The target is the bacterial endoribonuclease YbeY.

Target sequence: MEKNKIHINCQIKNFDKTLVEMMKIAVKTTLARFNEKEHYSLSILICDDDKIKTLNATYRGISSPTDVLSFPTYERLPGTDELYLGDIAISFPTTIRQARENQHPVSQELSLLCIHGVLHLLGYDHETQEEESKMWALQNEILTALGMSTHVSGGLRA

Starting minibinder: MIKEAEVKKDENGKKYLFVKFEDKNGKIFYYLVYEKDDEFMVEVYDGKGKLLLSGNDFPPLYLLLKKFKEYEILQ

The two are predicted to dock like this:
């Protein structure tokens, strides 16, 4: 039985299934650094810029697209043993553009956005310099564990 | 955080789930969850009662709302 349940909904036509598996690995690797006795669950929506702009406007009051949004919940799912962390929304067109700008594979950019989103669900933030440094260090450790480059210029600011 | 969760009936006697949710910033959202033509449907309102989203198009809290509906209505 899977310890953690990762529900991925993709609204992108012909989305590469290998990217879905890499997303799951990135999320599981991130969650493995936390309470191993918990049965975490979360959802990830892969969508276009229009959808994420609508979510950003609806829930944050910001009428613009972004790369990733996290909606923390942290509640037990009724009738289950699952701790529902919340929901993550990722814009795939923005992921492609950022991967190009950063000169690394789309799979690496997508993994980074997943890691970032999961850390936000777990209560990490970058409001202060201390929080930002801790979050970046954790992201880099997880990327290294995935065998990915840790040279990240610009970073995530979603 | 879930502030209220209650199964209610509409004017035709059909059950729906009402959920009041407060996000981490204190912003209030209301969710109405029901079935229409065997589809799971969600309506999302702001704290003033304005409809923000409607449908089954994966709103935030989708998985939680689905489990609440199944637990409260089917159990």
């Amino acid at each position: 039985m899977e310890k953690n349940k990762i529900h991925i909904n993709c609204q992108i036509k012909n989305f590469d299934k290998t990217l879905v598996e890499m997303m799951k690995i990135a999320v599981k690797t991130t969650l493995a650094r936390f309470n191993e006795k918990e049965h975490y669950s979360l959802s990830i929506l892969i969508c276009d810029d229009d959808k994420i702009k609508t979510l950003n406007a609806t829930y944050r009051g910001i009428s613009s697209p972004t790369d990733v949004l996290s909606f923390p919940t942290y509640e037990r799912l009724p009738g289950t043993d699952e701790l529902y962390l919340g929901d993550i929304a990722i814009s795939f067109p923005t992921t492609i553009r950022q991967a190009r700008e950063n000169q690394h594979p789309v799979s690496q950019e997508l993994s980074l956005l997943c890691i970032h989103g999961v850390l936000h669900l777990l209560g990490y933030d970058h409001e202060t310099q201390e929080e930002e440094s801790k979050m970046w260090a954790l992201q880099n450790e997880i990327l290294t564990a995935l065998g990915m480059s840790t040279h990240v210029s610009g970073g995530l600011r979603a | 955080m879930i502030k209220e969760a209650e199964v209610k009936k509409d004017e035709n006697g059909k059950k729906y789930l009402f959920v009041k949710f407060e996000d981490k910033n204190g912003k209030i959202f209301y969710y109405l969850v029901y079935e229409k033509d065997d589809e799971f449907m969600v309506e999302v309102y702001d704290g003033k009662g304005k409809l923000l989203l409607s449908g089954n198009d994966f709103p935030p809290l989708y998985l939680l709302l689905k489990k609440f509906k199944e637990y409260e209505i089917l159990q």

All structures and outcomes described here come from computer models, and none has been checked by experiment.

## Mutant 1

The binder changes F to I at position 29, L to W at 53, L to R at 61 and K to W at 67. Computed binding goes down, and the starting design remains the incumbent, the best so far. In that design, F29 rests against the target's Y59, L61 against its T73, and K67 against its L77 and P78, while L53 only grazes the surface. The mutant cannot be placed reliably, so the loss cannot be traced to one mutation.

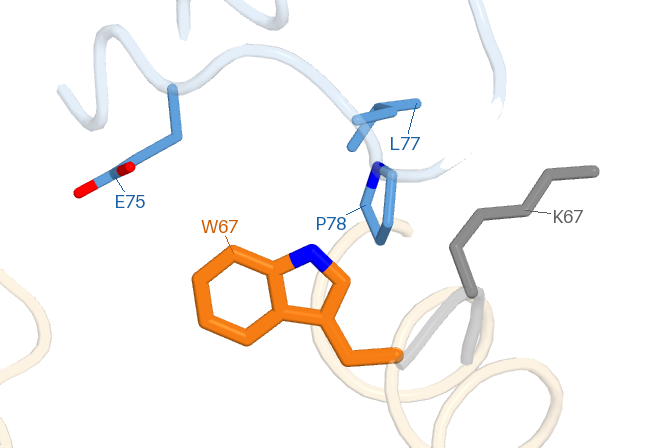
K to W at binder position 67 near target E75, L77 and P78, with the old side chain gray, the new one orange and target residues blue. In every panel, a dashed line is a polar contact in that particular model; the text counts only contacts that most of the models share.

## Mutant 2

D to N at position 46 leaves predicted binding about the same. Neither the acid nor the amide makes steady contact with the target from this loop, which may explain why the charge matters little. A few contacts elsewhere lapse without evident cost, and the incumbent stays.

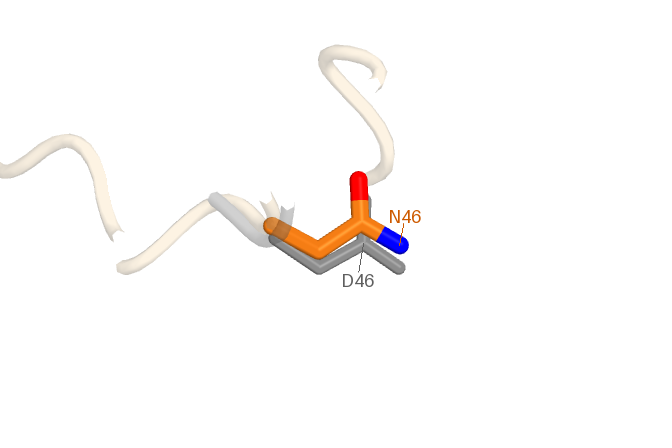
D to N at binder position 46, with no target residue close enough to draw.

## Mutant 3

F to M at position 68 is predicted to boost binding, and this mutant becomes the incumbent. Both side chains reach from the binder's helix to P78 in a target loop. Flexible methionine may fit the proline ring more comfortably than a rigid phenyl group does, though the contact itself is unchanged.

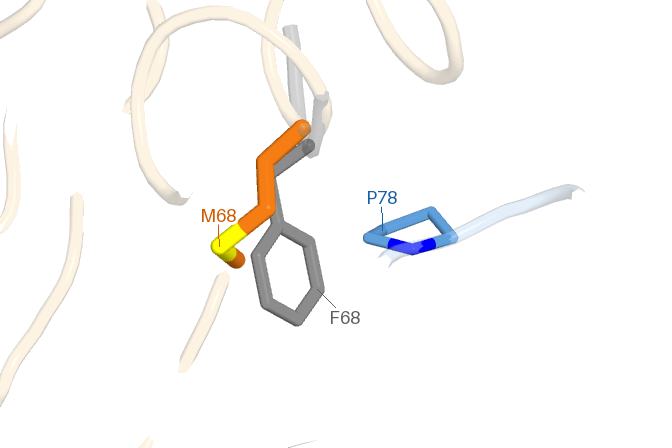
F to M at binder position 68, beside target P78.

## Mutant 4

Here the mutations are I to N at position 2, F to I at 21, D to L at 57 and L to Q at 63. The calculation strongly disfavors the set and finds no dependable binding arrangement. In the incumbent, D57 forms a hydrogen bond to target Q11 and a salt bridge with target K51, neither of which a leucine side chain can supply. Also altered are the side chains meeting target E75 (I2), T73 (F21), and H7 and Y84 (L63), so the cause may be shared.

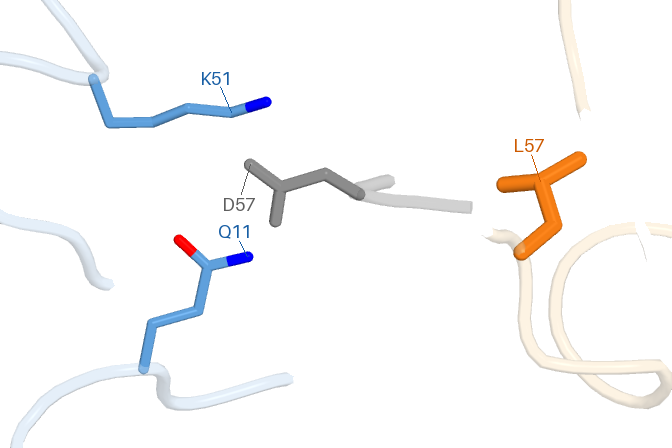
D to L at binder position 57, overlaid on the incumbent's pose, with target Q11 and K51.

## Mutant 5

With F to N at position 21, D to A at 57 and P to S at 60, computed binding falls sharply. No trustworthy complex emerges. Alanine lacks the carboxylate that pairs with target K51, and serine offers a small polar group where P60 nestles against target L55, Y59 and F71. Either could hurt, as could losing the F21 ring beside target T73.

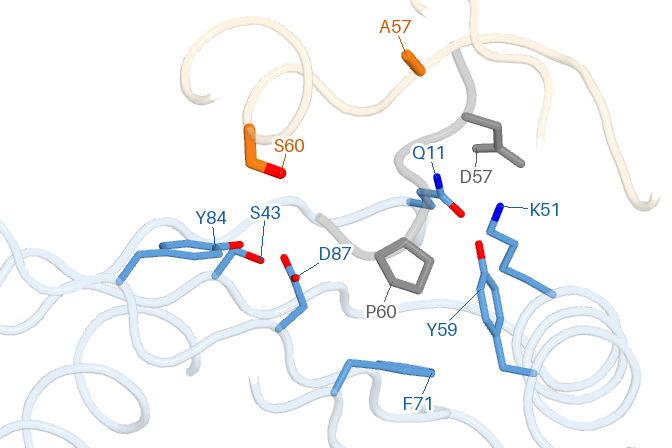
P to S at binder position 60 and D to A at 57, overlaid on the incumbent's pose, with target residues including Q11, K51, Y59 and F71.

## Mutant 6

L to G at position 61 gives a poorer predicted binder. The backbone hydrogen bond to target D87 survives, since it needs no side chain, but the packing against target T73 disappears. That loss, perhaps together with glycine's tendency to loosen a helix, appears to outweigh a contact gained between binder F58 and target L45.

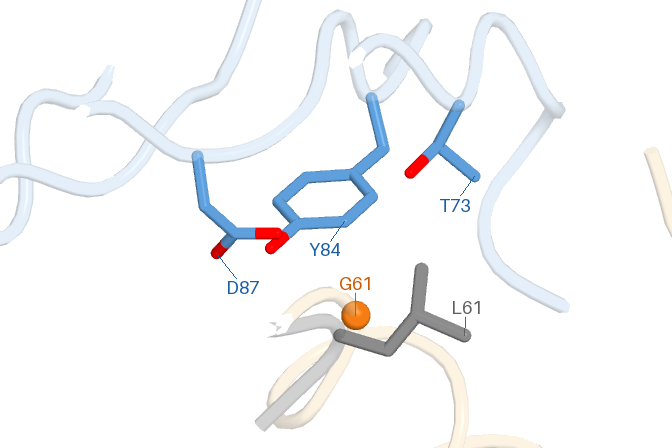
L to G at binder position 61, with target T73, Y84 and D87.

## Mutant 7

This mutant carries K to Y at position 24, P to E at 60 and L to N at 61. It is predicted to bind much worse, and its placement is uncertain. K24 only brushes target P72 in the incumbent, making the other mutations likelier suspects. Glutamate would bring a negative charge to the hydrophobic patch of target L55, Y59 and F71, close to acidic D87, while asparagine replaces the leucine lying against T73.

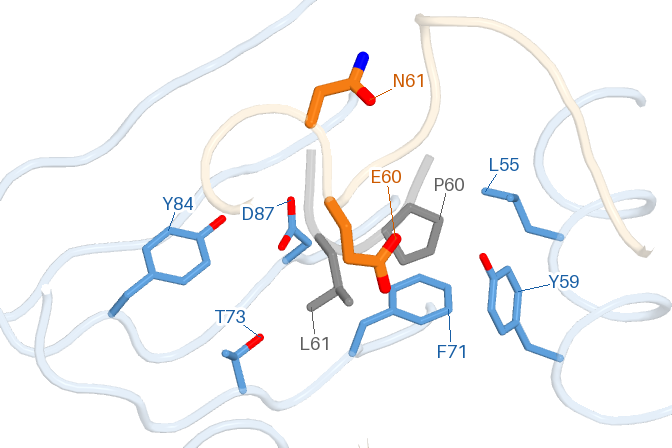
P to E at binder position 60 and L to N at 61, with target residues including L55, Y59, F71 and D87.

## Mutant 8

F to H at position 21, L to Q at 52 and P to V at 60 are together heavily disfavored by the calculation. The model settles on no convincing complex. More polar side chains replace those touching target T73 (F21) and T58 (L52). Valine keeps position 60 hydrophobic but lacks the proline ring that may shape this loop. Their separate effects are unknown.

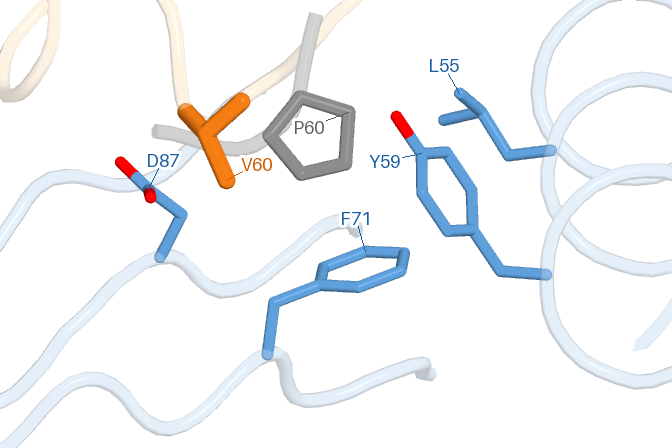
P to V at binder position 60, with target L55, Y59, F71 and D87.

## Mutant 9

Y to R at position 62 makes little difference to computed binding, and the incumbent stands. The tyrosine only skims target D87, and the arginine finds no lasting partner. In this pose, the position seems too peripheral for its chemistry to count.

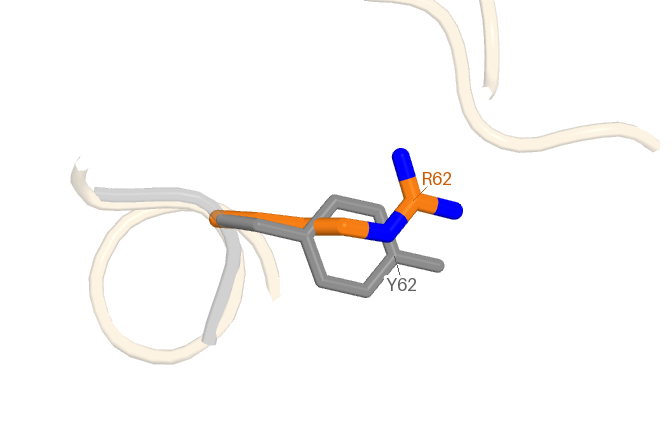
Y to R at binder position 62, with no target residue near enough to show.

## Mutant 10

Changing V to S at position 44, F to W at 58 and L to V at 64 is predicted to diminish binding greatly. The incumbent sets V44 against target Y59, F58 against N9, and L64 against E75, L77 and Y84. The smaller side chains could leave gaps and tryptophan could crowd the target's strand, but without a reliable structure these remain conjectures.

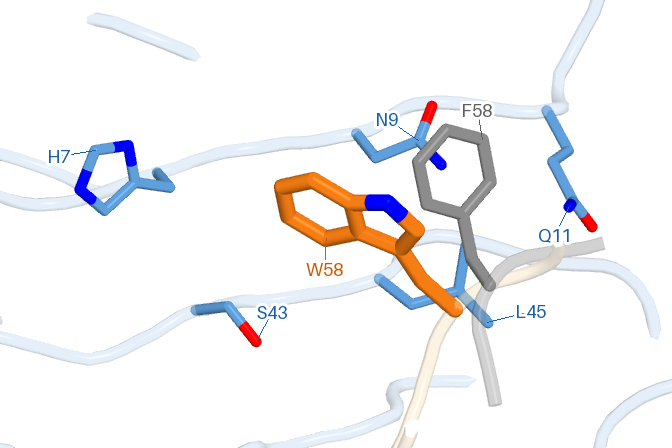
F to W at binder position 58, with target H7, N9, Q11, S43 and L45.

## Mutant 11

Predicted binding holds roughly level after L to F at position 64, so the leucine is kept. Phenylalanine preserves the contacts with target E75, L77 and Y84 and also reaches P78. The site evidently accommodates a larger hydrophobic group without rewarding it.

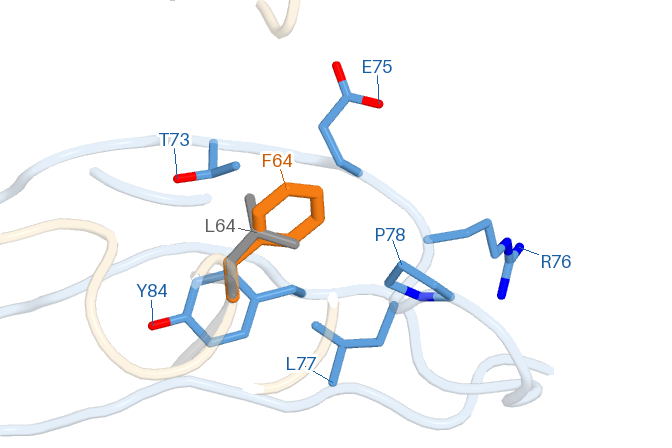
L to F at binder position 64, with target residues including E75, L77, P78 and Y84.

## Mutant 12

The mutations are K to E at position 20, P to N at 59, L to Y at 63 and M to Y at 68. The result is a far poorer predicted binder. Y63 adds a hydrogen bond to target H7 and contact with L77, Y68 still meets P78, and positions 20 and 59 make little or no contact either way. Elsewhere, binder F58 gains packing, but L53 leaves target T58 and Y59, and D57 loses its backbone bond to K51. These mixed changes do not clearly explain so large a drop.

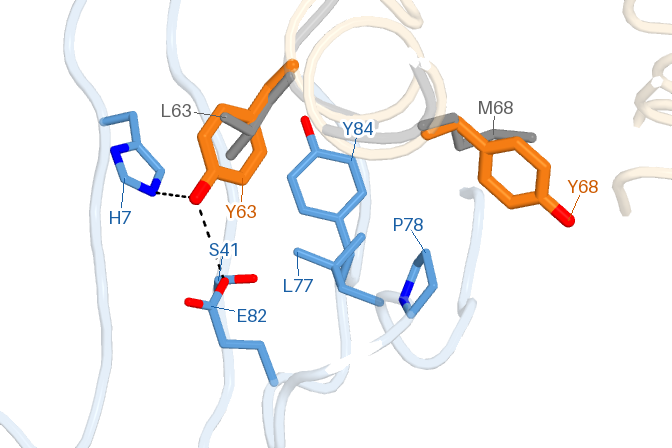
L to Y at binder position 63 and M to Y at 68, with target residues including H7, L77, P78 and Y84.

## Mutant 13

E to K at position 35, V to M at 42, K to M at 66 and K to Y at 67 are combined. Computed binding goes up, making this the incumbent. M66 lies against target L77 and P78, whereas K66 had no steady partner, and Y67 meets P78, whereas K67 met L77. Methionine and tyrosine plausibly suit this nonpolar stretch better than lysines, though no mutation is tested alone. Positions 35 and 42 stay out of contact.

The binder also shifts on the target. Its Y31 and the backbone of its P59 now form hydrogen bonds to target Y59, while V44 and L53 leave that ring and D57 loses its backbone bond to K51.

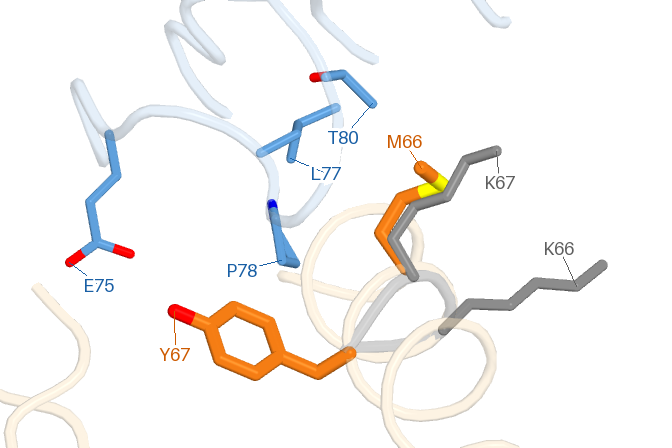
K to Y at binder position 67 and K to M at 66, with target E75, L77, P78 and T80.

## Mutant 14

Y to R at position 62, now in the shifted pose, is predicted to bind worse. Here Y62 forms a hydrogen bond to target H7 and lies against H7, L77 and Y84. Arginine keeps the Y84 contact and gains a salt bridge with E82, but gives up H7 and L77. The ion pair apparently fails to repay the lost ring contacts in this setting.

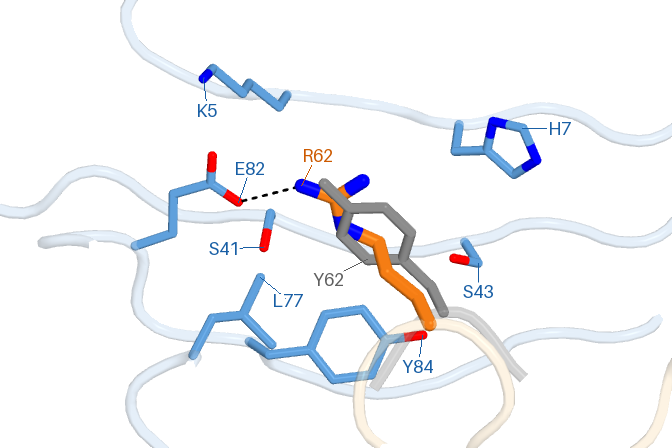
Y to R at binder position 62, with target residues including H7, L77, E82 and Y84.

## Mutant 15

K to E at position 15 and D to N at 46 accompany Y to R at 62. The calculation disfavors this combination. Positions 15 and 46 have no steady target contact before or after. R62 now keeps the hydrogen bond to target H7 while pairing with E82, yet still misses L77. Retaining H7 is thus not enough to match the incumbent.

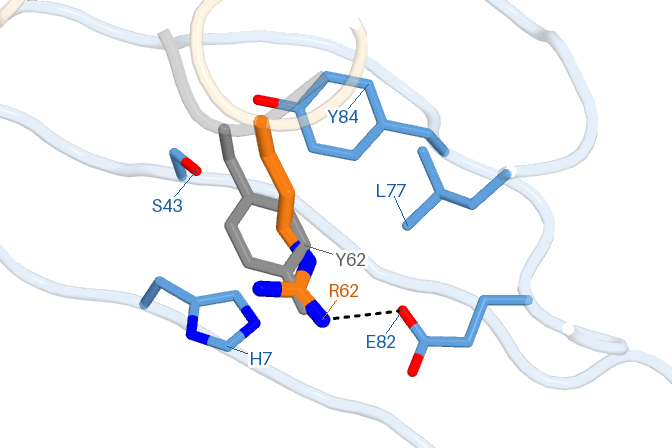
Y to R at binder position 62, with target H7, S43, L77, E82 and Y84.

## Mutant 16

After M to Q at position 1, F to W at 29 and L to K at 52, computed binding declines. Q1 keeps the contact with target E75, and W29 spreads from target Y59 onto T58. K52, however, makes only glancing contact with T58, where leucine sat closely. Weaker nonpolar packing there may offset the larger ring, although the mutations are not separated.

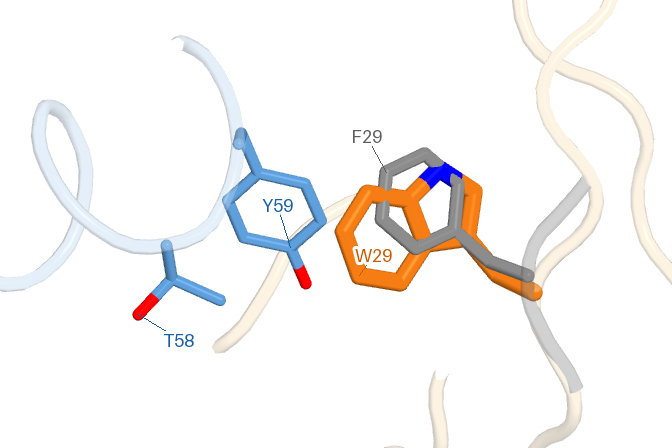
F to W at binder position 29, with target T58 and Y59.

## Mutant 17

This mutant has L to K at position 32, Y to R at 62 and L to S at 65. It is predicted to bind better and becomes the incumbent. R62 engages target H7, Y84 and E82 just as in mutant 15, so its contacts alone cannot explain the gain. Positions 32 and 65 make no steady target contact before or after. They may act indirectly by adjusting how the binder sits, since D57 regains its backbone bond to target K51 and L63 picks up target T73.

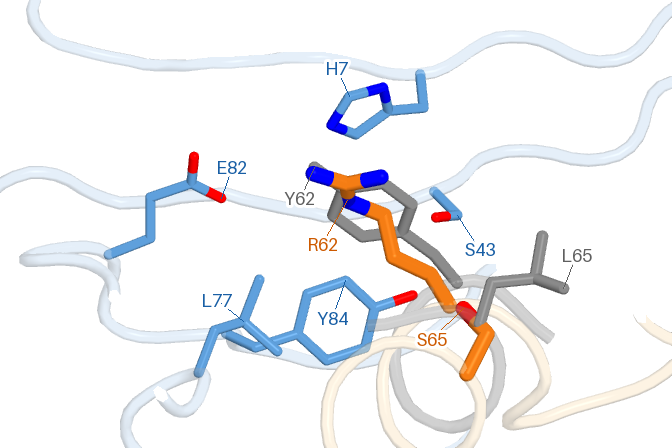
Y to R at binder position 62 and L to S at 65, with target residues including H7, E82 and Y84.

## Mutant 18

D to S at position 57, F to N at 58, P to L at 60 and E to F at 70 are introduced together. Computed binding drops steeply, and no credible pose remains. F58 and P60 now touch the target only lightly, though they may still shape their loop, and E70 lies against target P78. Losing the salt bridge between D57 and target K51 is a plausible cause, but D57 is never changed alone.

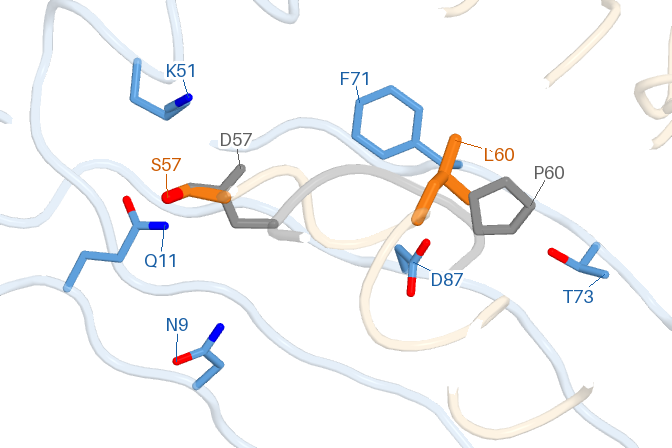
D to S at binder position 57 and P to L at 60, with target residues including Q11, K51, T73 and D87.

## Mutant 19

The binder takes K to I at position 24, F to R at 29 and Y to F at 67. Predicted binding is much worse. I24 still meets target P72. R29 stays against target Y59 and bonds to its backbone, but binder Y31 loses its hydrogen bond to that residue. F67 keeps target P78 while lacking the hydroxyl with which Y67 bonds to E75. The lost hydrogen bonds may both contribute.

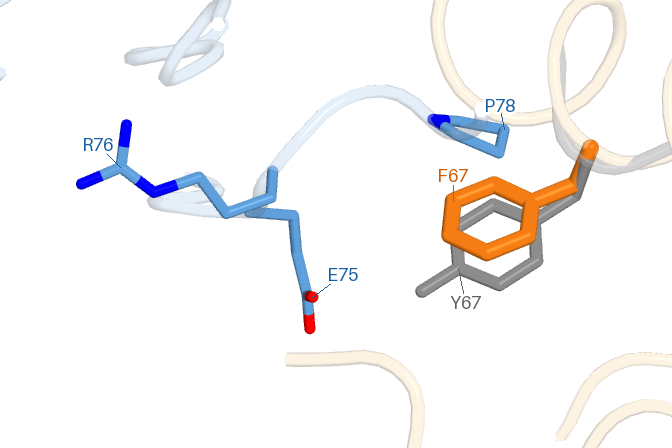
Y to F at binder position 67, with target E75, R76 and P78.

## What the predictions favor

The best design is mutant 17, which also carries the mutations of mutants 3 and 13. It is predicted to bind far better than the starting design, and its interface is modelled with confidence.

Final sequence: MIKEAEVKKDENGKKYLFVKFEDKNGKIFYYKVYKKDDEFMMEVYDGKGKLLLSGNDFPPLRLLSMYMKEYEILQ

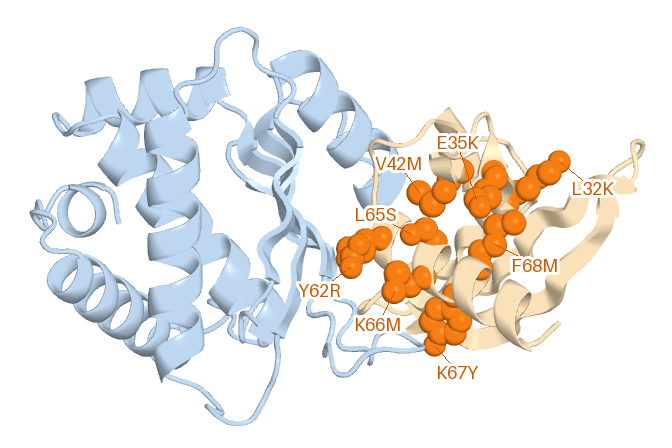
The final complex, with the target pale blue, the binder pale orange and side chains that differ from the start as orange spheres.

Around the target's T58 and Y59, the predictions favor aromatic and nonpolar side chains: binder F29, L52, L53 and P59, with Y31 supplying a hydrogen bond. Target Q11 and K51 are matched by an acid, D57. Along the target loop containing L77 and P78, the binder's helix does well with L63, M66 and Y67, whose hydroxyl reaches E75. Position 62 faces target H7, Y84 and E82, where arginine is favored over tyrosine only in the company of K32 and S65.

The calculations argue against stripping the side chain from position 61 and, less directly, against replacing D57 or P60 or putting positive charges at positions 29 and 52, mutations seen only in combinations. Extra bulk or an added hydrogen bond does not by itself ensure better predicted binding, and a mutation's value can change with the pose and with the residues around it.